# A nanobody against a Bacillaceae N-acetyltransferase

A tyrosine on an exposed strand marks this site on an N-acetyltransferase from Bacillaceae, offering both its ring and its backbone to a partner. Beside it lie a hydrophobic helix face and an acidic turn. The binder is a 124-residue nanobody (VHH). All structures and binding outcomes described here are computed, not measured.

Target sequence: MLFAQSEEKIRIEAYTRHDNAMRKVFTRCNFQKEGYLRHSWENDDGTVDNSLIYAIIRKDWEQKTKTPVKIDGVPY

Starting nanobody: QVQLQESGGGLVQAGGSLRLSCAASEHLDSLEATGWFRQAPGKEREFVAAIYWLLDITYYADSVKGRFTISRDNAKRTQYLQMSSLKPEDTAVYYCAANRNINLNLRSGNFAYWGQGTQVTVSS

Here is the predicted structure of the unmutated complex.
């Protein structure tokens, strides 16, 4: 169970490489994409790639809601 | 703060088996990723195996695939690494690792909590 009532956890973050098929799995699990992190994925050969951060919050899990990610609505 | 403690290391002959345990101070549901790394003398710490709890998927390093199995017992707050067909090159200190978040980059720097390590020595 993602958010057990005996836990204090209120948010789970997930990071994947920007082109990873797991993006679809996170979306199906009601995670929301919260950012594109440039040069945040270090490969074994020392090269860098980009990653995505997804998150799900306890409120949305428990209430089956989709609290908006309001990046575009915030000046600066 | 999560505390992790490995046990079960020791000396074993090549071809033998060994099971490592990692006890956690918290219920495993609070740890979205748990796994194992190892470090041989003079080498860098390397990934061995991990479980991502939400995804219900397990990853293994190519060097151990088919020989090692990671598993868990949530009631005991413990994960296990069953090692079979052991080879001298498996000799290392084995570390239990965990994270509260799901980071699919299996590098050691992406795990937040670590045990003290347990020595595994495979004799030829």
């Amino acid at each position: 169970m993602l958010f057990a009532q005996s836990e204090e956890k209120i948010r789970i973050e997930a990071y994947t490489r920007h082109d990873n098929a797991m993006r679809k799995v996170f979306t199906r699990c009601n995670f929301q994409k919260e950012g594109y992190l440039r040069h945040s994925w270090e490969n074994d050969d020392g090269t860098v790639d980009n990653s995505l951060i997804y998150a799900i919050i306890r409120k949305d899990w428990e209430q089956k809601t989709k609290t908006p990610v309001k990046i575009d609505g915030v000046p600066y | 703060q999560v505390q992790l403690q490995e046990s079960g290391g020791g000396l074993v002959q090549a071809g033998g088996s060994l099971r490592l345990s990692c006890a956690a101070s918290e219920h495993l549901d609070s740890l979205e990723a748990t796994g194992w790394f190892r470090q041989a003398p003079g080498k860098e710490r390397e990934f061995v195996a991990a479980i991502y709890w939400l995804l219900d998927i397990t990853y293994y390093a190519d060097s151990v695939k088919g020989r090692f199995t990671i598993s868990r017992d949530n009631a005991k707050r413990t994960q296990y690494l069953q090692m079979s067909s052991l080879k001298p090159e498996d000799t290392a200190v084995y570390y239990c690792a965990a994270n509260r978040n799901i980071n699919l980059n299996l590098r050691s720097g992406n795990f937040a909590y670590w045990g003290q390590g347990t020595q595994v020595t495979v004799s030829s």

Residues are numbered sequentially along each chain, not by an antibody scheme. Target residues are labelled as such, and all others belong to the nanobody. Each variant is built on and compared with the incumbent, the best design up to that point.

## The strand edge and its flanks

D29→L/I102→F/R107→I is predicted to diminish binding sharply, and no reliable pose emerges. In the incumbent, I102 of CDR3 forms backbone hydrogen bonds with target E13 and Y15 while its side chain rests on target A14 and F26. R107 forms salt bridges with target E42 and D44, whereas D29 of CDR1 only grazes the target. A ring at 102 may crowd the strand pairing, and isoleucine at 107 cannot pair with acids, so either could be responsible.

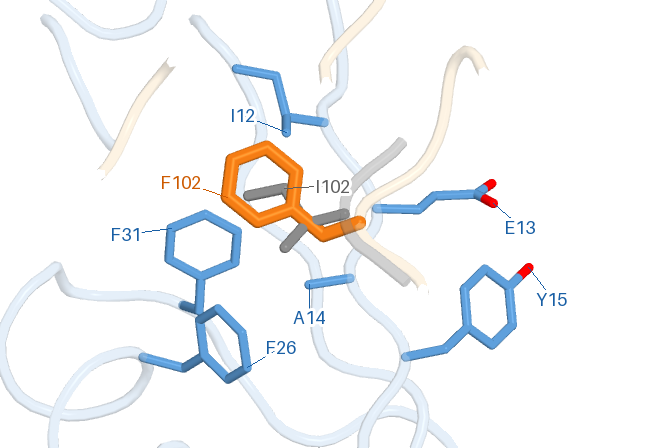
I102→F near target E13, A14, Y15 and F26, with the old side chain gray, the new one orange and target residues blue. Each close-up shows one of several predicted models, with close polar atoms joined by dashes; only those that persist from model to model count as bonds in the text.

With L55→K/L104→Y, predicted affinity falls steeply and the complex cannot be modelled with confidence. L55 of CDR2 and L104 of CDR3 both lie against target M22 and F26 in the incumbent, and L104 also pairs its backbone with target Y15. A charge and a bulky phenol are plausibly poor replacements on this nonpolar helix face.

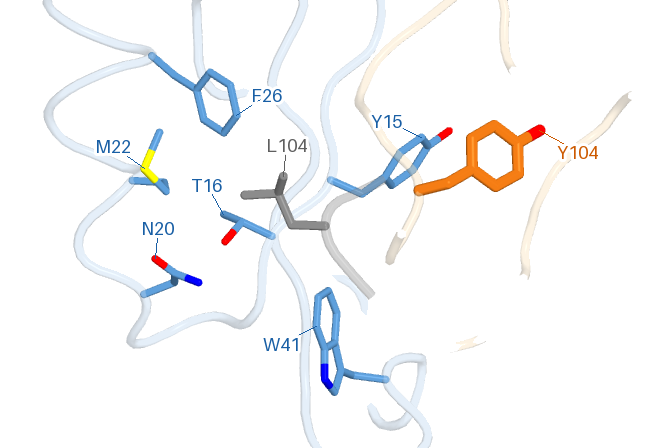
L104→Y laid onto the earlier design's pose, near target Y15, T16, M22 and F26.

S30→Y/L54→H/N101→Y scores below the incumbent. Y30 reaches target E8, and Y101 lies on target E13 and Y15 but lacks the asparagine's hydrogen bond to the target E13 backbone. In CDR2, H54 keeps the leucine's contact with target L2 but trades target F31 for target K9 and I12. L55 and I102 also lose contacts with the helix, suggesting that the new contacts come at the cost of hydrophobic packing.

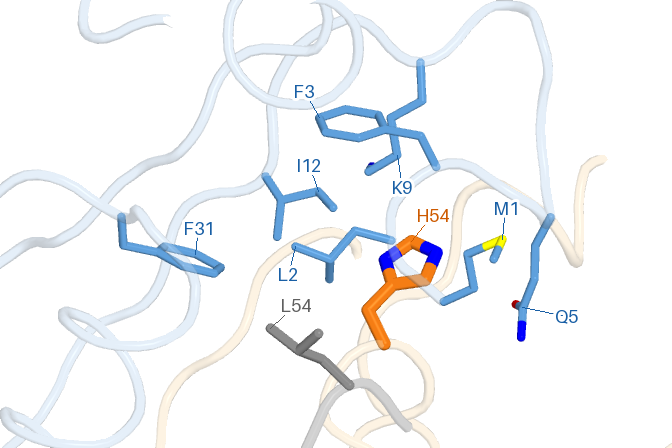
L54→H near target L2, K9, I12 and F31.

Predicted binding is greatly reduced by N103→R/L104→W, which yields no dependable pose. N103 normally leans on target Y15, and L104 fits among target T16, M22 and F26. An indole may be too large for that space, although the arginine's effect cannot be separated out.

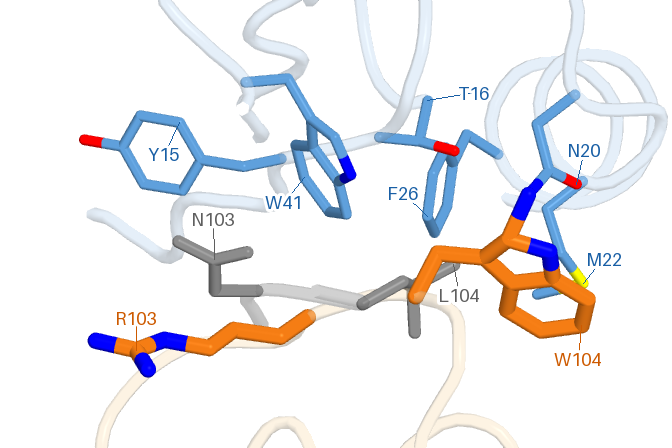
N103→R/L104→W near target Y15, T16, M22 and F26.

N101→G/R107→Y scores far below the incumbent, again without a credible pose. Glycine gives up the side chain that hydrogen-bonds to target E13, and tyrosine removes the charge that engages target E42 and D44. CDR3 probably loses a polar anchor on each side of its strand pairing.

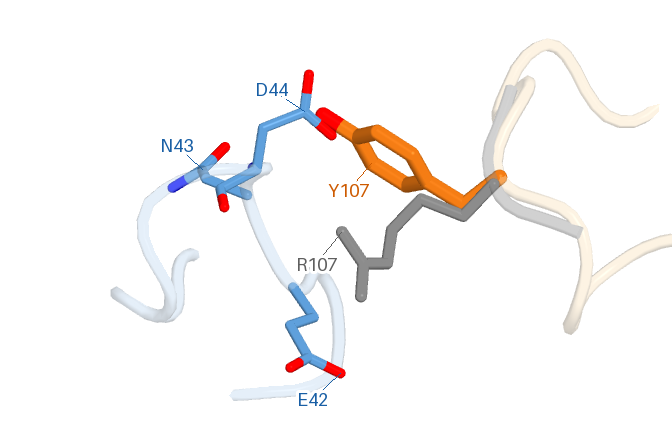
R107→Y laid onto the earlier design's pose, near target E42, N43 and D44.

## The helix face and the acidic turn

L54→F/N101→K is predicted to boost binding and becomes the incumbent. F54 retains the leucine's contacts with target L2 and F31 and extends to target C29. K101 exchanges a hydrogen bond to the target E13 backbone for a salt bridge with its side chain, and also lies along target Y15. Elsewhere, D29 now meets target Q5. A larger hydrophobe in a nonpolar patch and a cation beside a glutamate are both reasonable sources of the gain.

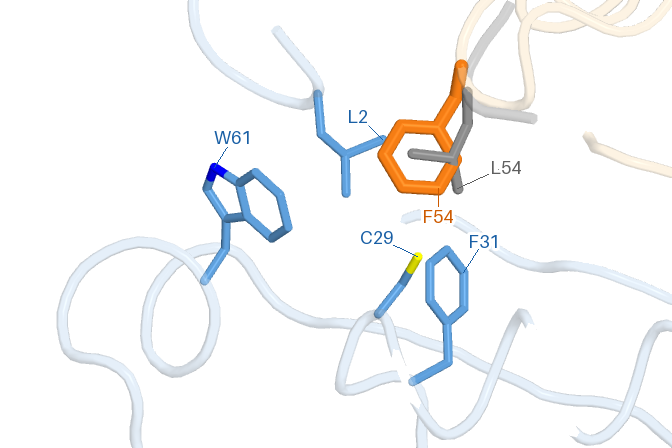
L54→F near target L2, C29 and F31.

Predicted affinity falls with L55→F/I57→W/R107→N. The CDR2 rings cover more of the target: F55 leaves target M22 but touches target V25, F26, C29 and F31, while W57 adds target V25 and F26 to the isoleucine's contact with target M22. However, N107 only brushes target E42, both of the arginine's salt bridges vanish, and I102 loses target F26. The extra aromatic surface apparently does not offset these losses.

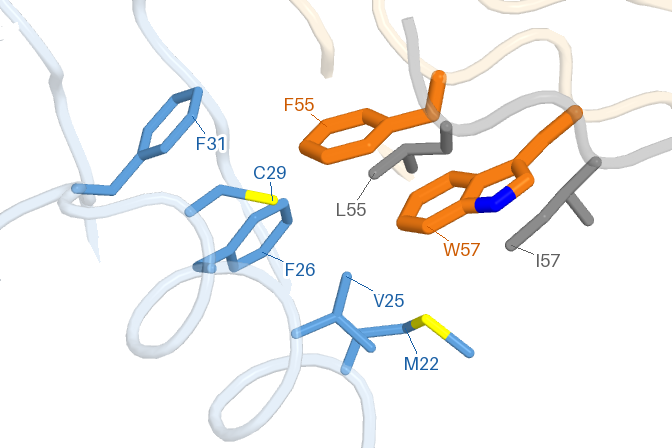
L55→F/I57→W near target M22, V25, F26, C29 and F31.

For F54→L/N103→D, predicted binding is reduced. Returning to leucine forfeits target C29, while D103 touches target Y15 just as asparagine does. This is consistent with a preference for phenylalanine at 54, but the added negative charge near an acidic surface could also matter.

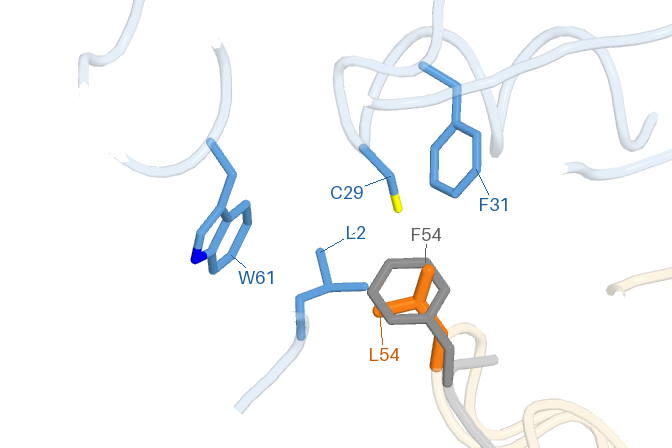
F54→L near target L2, C29 and F31.

D29→N/N105→S/R107→K is predicted to diminish binding markedly, conservative though the mutations look. N29 gains a hydrogen bond to target Q5. S105 stays against target W41 but loses the asparagine's hydrogen bond to the target E42 backbone. K107 bonds to that backbone instead and keeps the salt bridge to target D44, but not the one to target E42. L55 and I57 both leave target M22. Arginine's broad guanidinium may span the two acids in a way that lysine cannot.

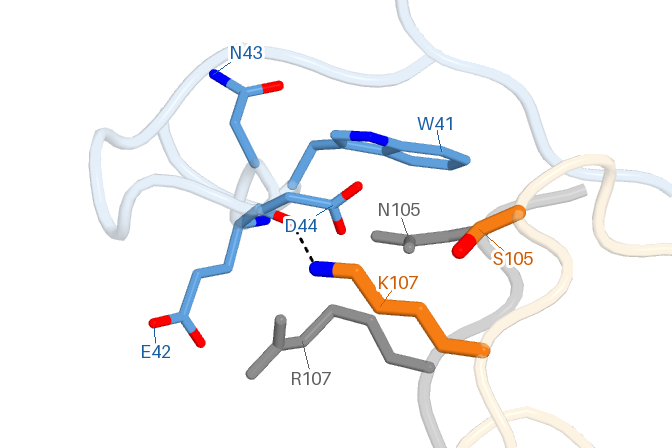
N105→S/R107→K near target W41, E42 and D44.

## The N-terminal segment and the adjoining strand

S30→N/E32→M/L104→I scores well below the incumbent. N30 touches target E7, where serine made little contact. M32, in CDR1, keeps target I12 and adds target L2 but sacrifices the glutamate's salt bridge with target K9. I104 preserves backbone pairing with target Y15 and touches target T16 and M22, yet no longer reaches target F26. The lost charge pair and the altered branching are both plausible costs.

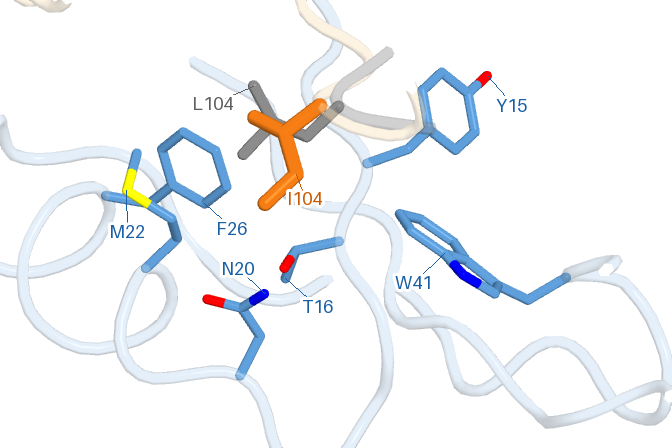
L104→I near target Y15, T16, M22 and F26.

Predicted affinity rises with D29→G/W53→K/I57→R, and all three mutations are carried forward. G29 gives up the aspartate's contact with target Q5 and hydrogen-bonds through its backbone to target K9. K53 replaces a CDR2 tryptophan that had no stable contact, but sits near target K9, a like charge that is hard to see as helpful. R57 rests on target M22, as isoleucine did. Meanwhile, F54 spreads onto target M22, V25 and F26 as L55 leaves target M22. This repacking may explain the gain, though no single mutation can be credited.

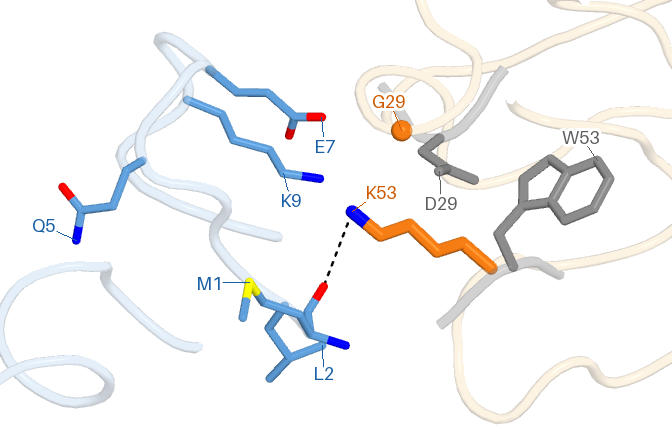
D29→G/W53→K near target L2, Q5, E7 and K9.

K53→G/K101→L/N105→L is predicted to diminish binding severely, leaving no trustworthy pose. Removing K53 should relieve any repulsion from target K9. However, the leucines can replace neither the salt bridge from K101 to target E13 nor the hydrogen bond from N105 to target E42, which suggests that these flanking positions need polar groups.

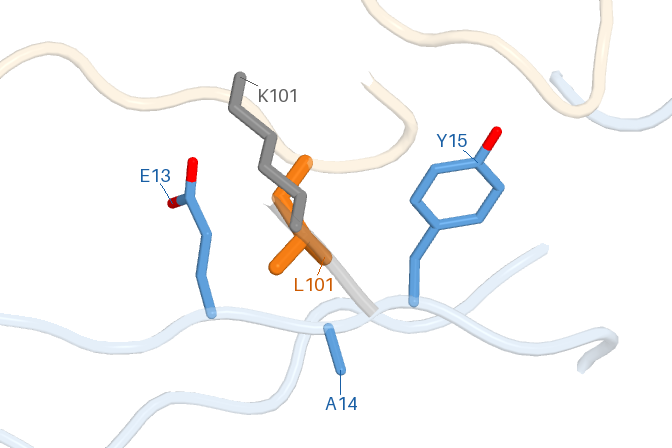
K101→L near target E13, A14 and Y15.

Under G29→P/S30→P/L104→F, predicted affinity falls a long way. P29 loses the glycine's hydrogen bond to target K9, while P30 settles against target E7. F104 keeps the leucine's contacts with target Y15, M22 and F26, but nearby I102 loses target F26 and F31. The ring may displace its neighbour, or consecutive prolines may distort CDR1.

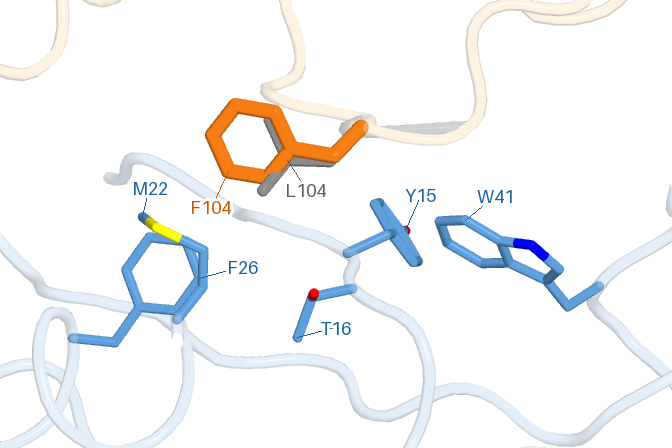
L104→F near target Y15, T16, M22 and F26.

## The periphery and the hydrophobic centre

Predicted binding is improved by Y52→L/D56→G/S108→P, which takes over as the incumbent. Positions 52 and 56 in CDR2 and 108 in CDR3 make no persistent target contact before or after. Elsewhere, L104 regains target T16 and I102 loses target F31. The contacts do not explain the gain, which may reflect a change in loop shape.

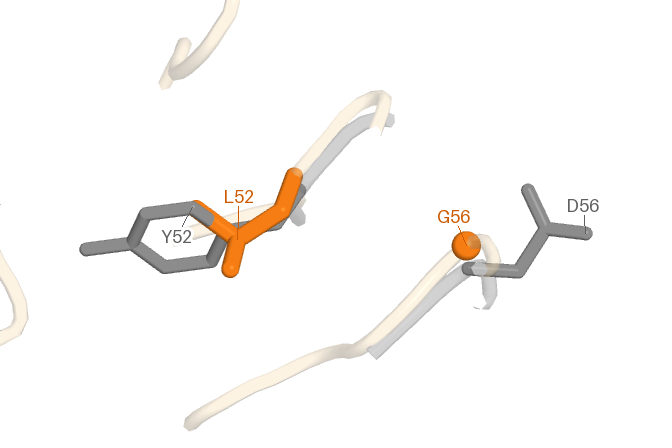
Y52→L/D56→G, with no target residue close enough to be drawn.

G29→F/I102→R scores far below the incumbent and has no reliable pose. G29 had bonded to target K9 through its backbone, and a ring may hinder that approach. Arginine at 102 would put a long, charged chain where isoleucine rests on target A14 and F26, probably unsettling the strand pairing.

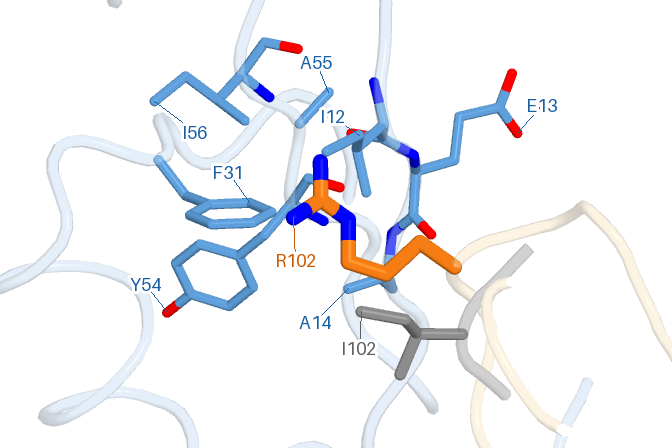
I102→R laid onto the earlier design's pose, near target I12, E13, A14 and F31.

With E32→W/F54→W/N105→K, predicted binding is heavily reduced and the pose becomes uncertain. The mutations remove E32's salt bridge to target K9 and replace N105, the hydrogen-bond partner of target E42. They also enlarge F54, which already contacts target L2, M22, V25, F26, C29 and F31 and may have little room to spare.

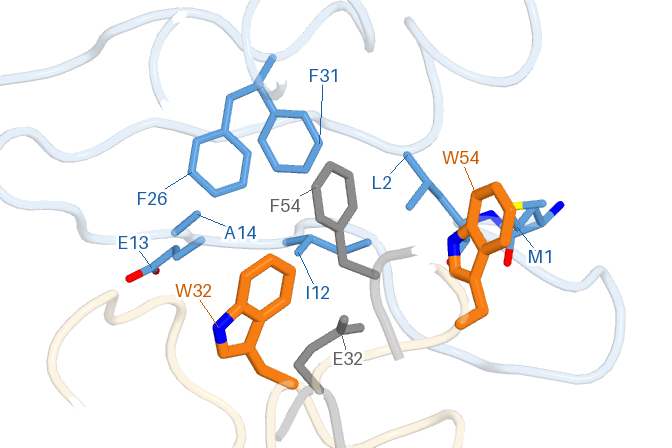
E32→W/F54→W laid onto the earlier design's pose, near target L2, I12, F26 and F31.

## What the target wants from a binder

The best design overall carries D29→G/Y52→L/W53→K/L54→F/D56→G/I57→R/N101→K/S108→P and scores far above the starting nanobody. Its interface is modelled with confidence and includes a salt bridge from K53 to target E7, although K53 remains close to target K9.

Final nanobody: QVQLQESGGGLVQAGGSLRLSCAASEHLGSLEATGWFRQAPGKEREFVAAILKFLGRTYYADSVKGRFTISRDNAKRTQYLQMSSLKPEDTAVYYCAANRKINLNLRPGNFAYWGQGTQVTVSS

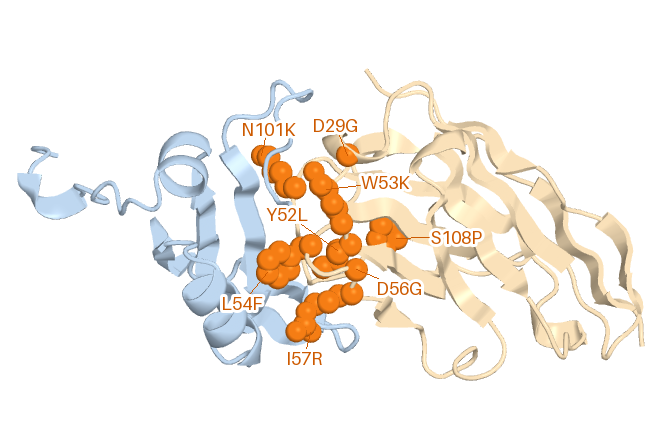
The whole final complex, with the target pale blue, the nanobody pale orange and side chains that differ from the start as orange spheres.

The predictions favor a CDR3 that pairs its backbone with target E13 and Y15, with moderate aliphatic side chains, I102 and L104, facing target F26. They also favor phenylalanine at 54, covering the hydrophobic patch formed by the helix and target L2 and F31. Around this core, the preferred residues are polar and matched to their partners: K101 for target E13, N105 for the target E42 backbone, R107 for target E42 and D44, and E32 and the backbone of G29 for target K9.

The predictions argue against rings or charges at 102, aromatic or β-branched replacements at 104, and giving up the flanking salt bridges for extra packing. Even lysine at 107 appears only in a variant that scores much lower. Because every variant combines mutations, these preferences are inferences from recurring patterns, not isolated effects.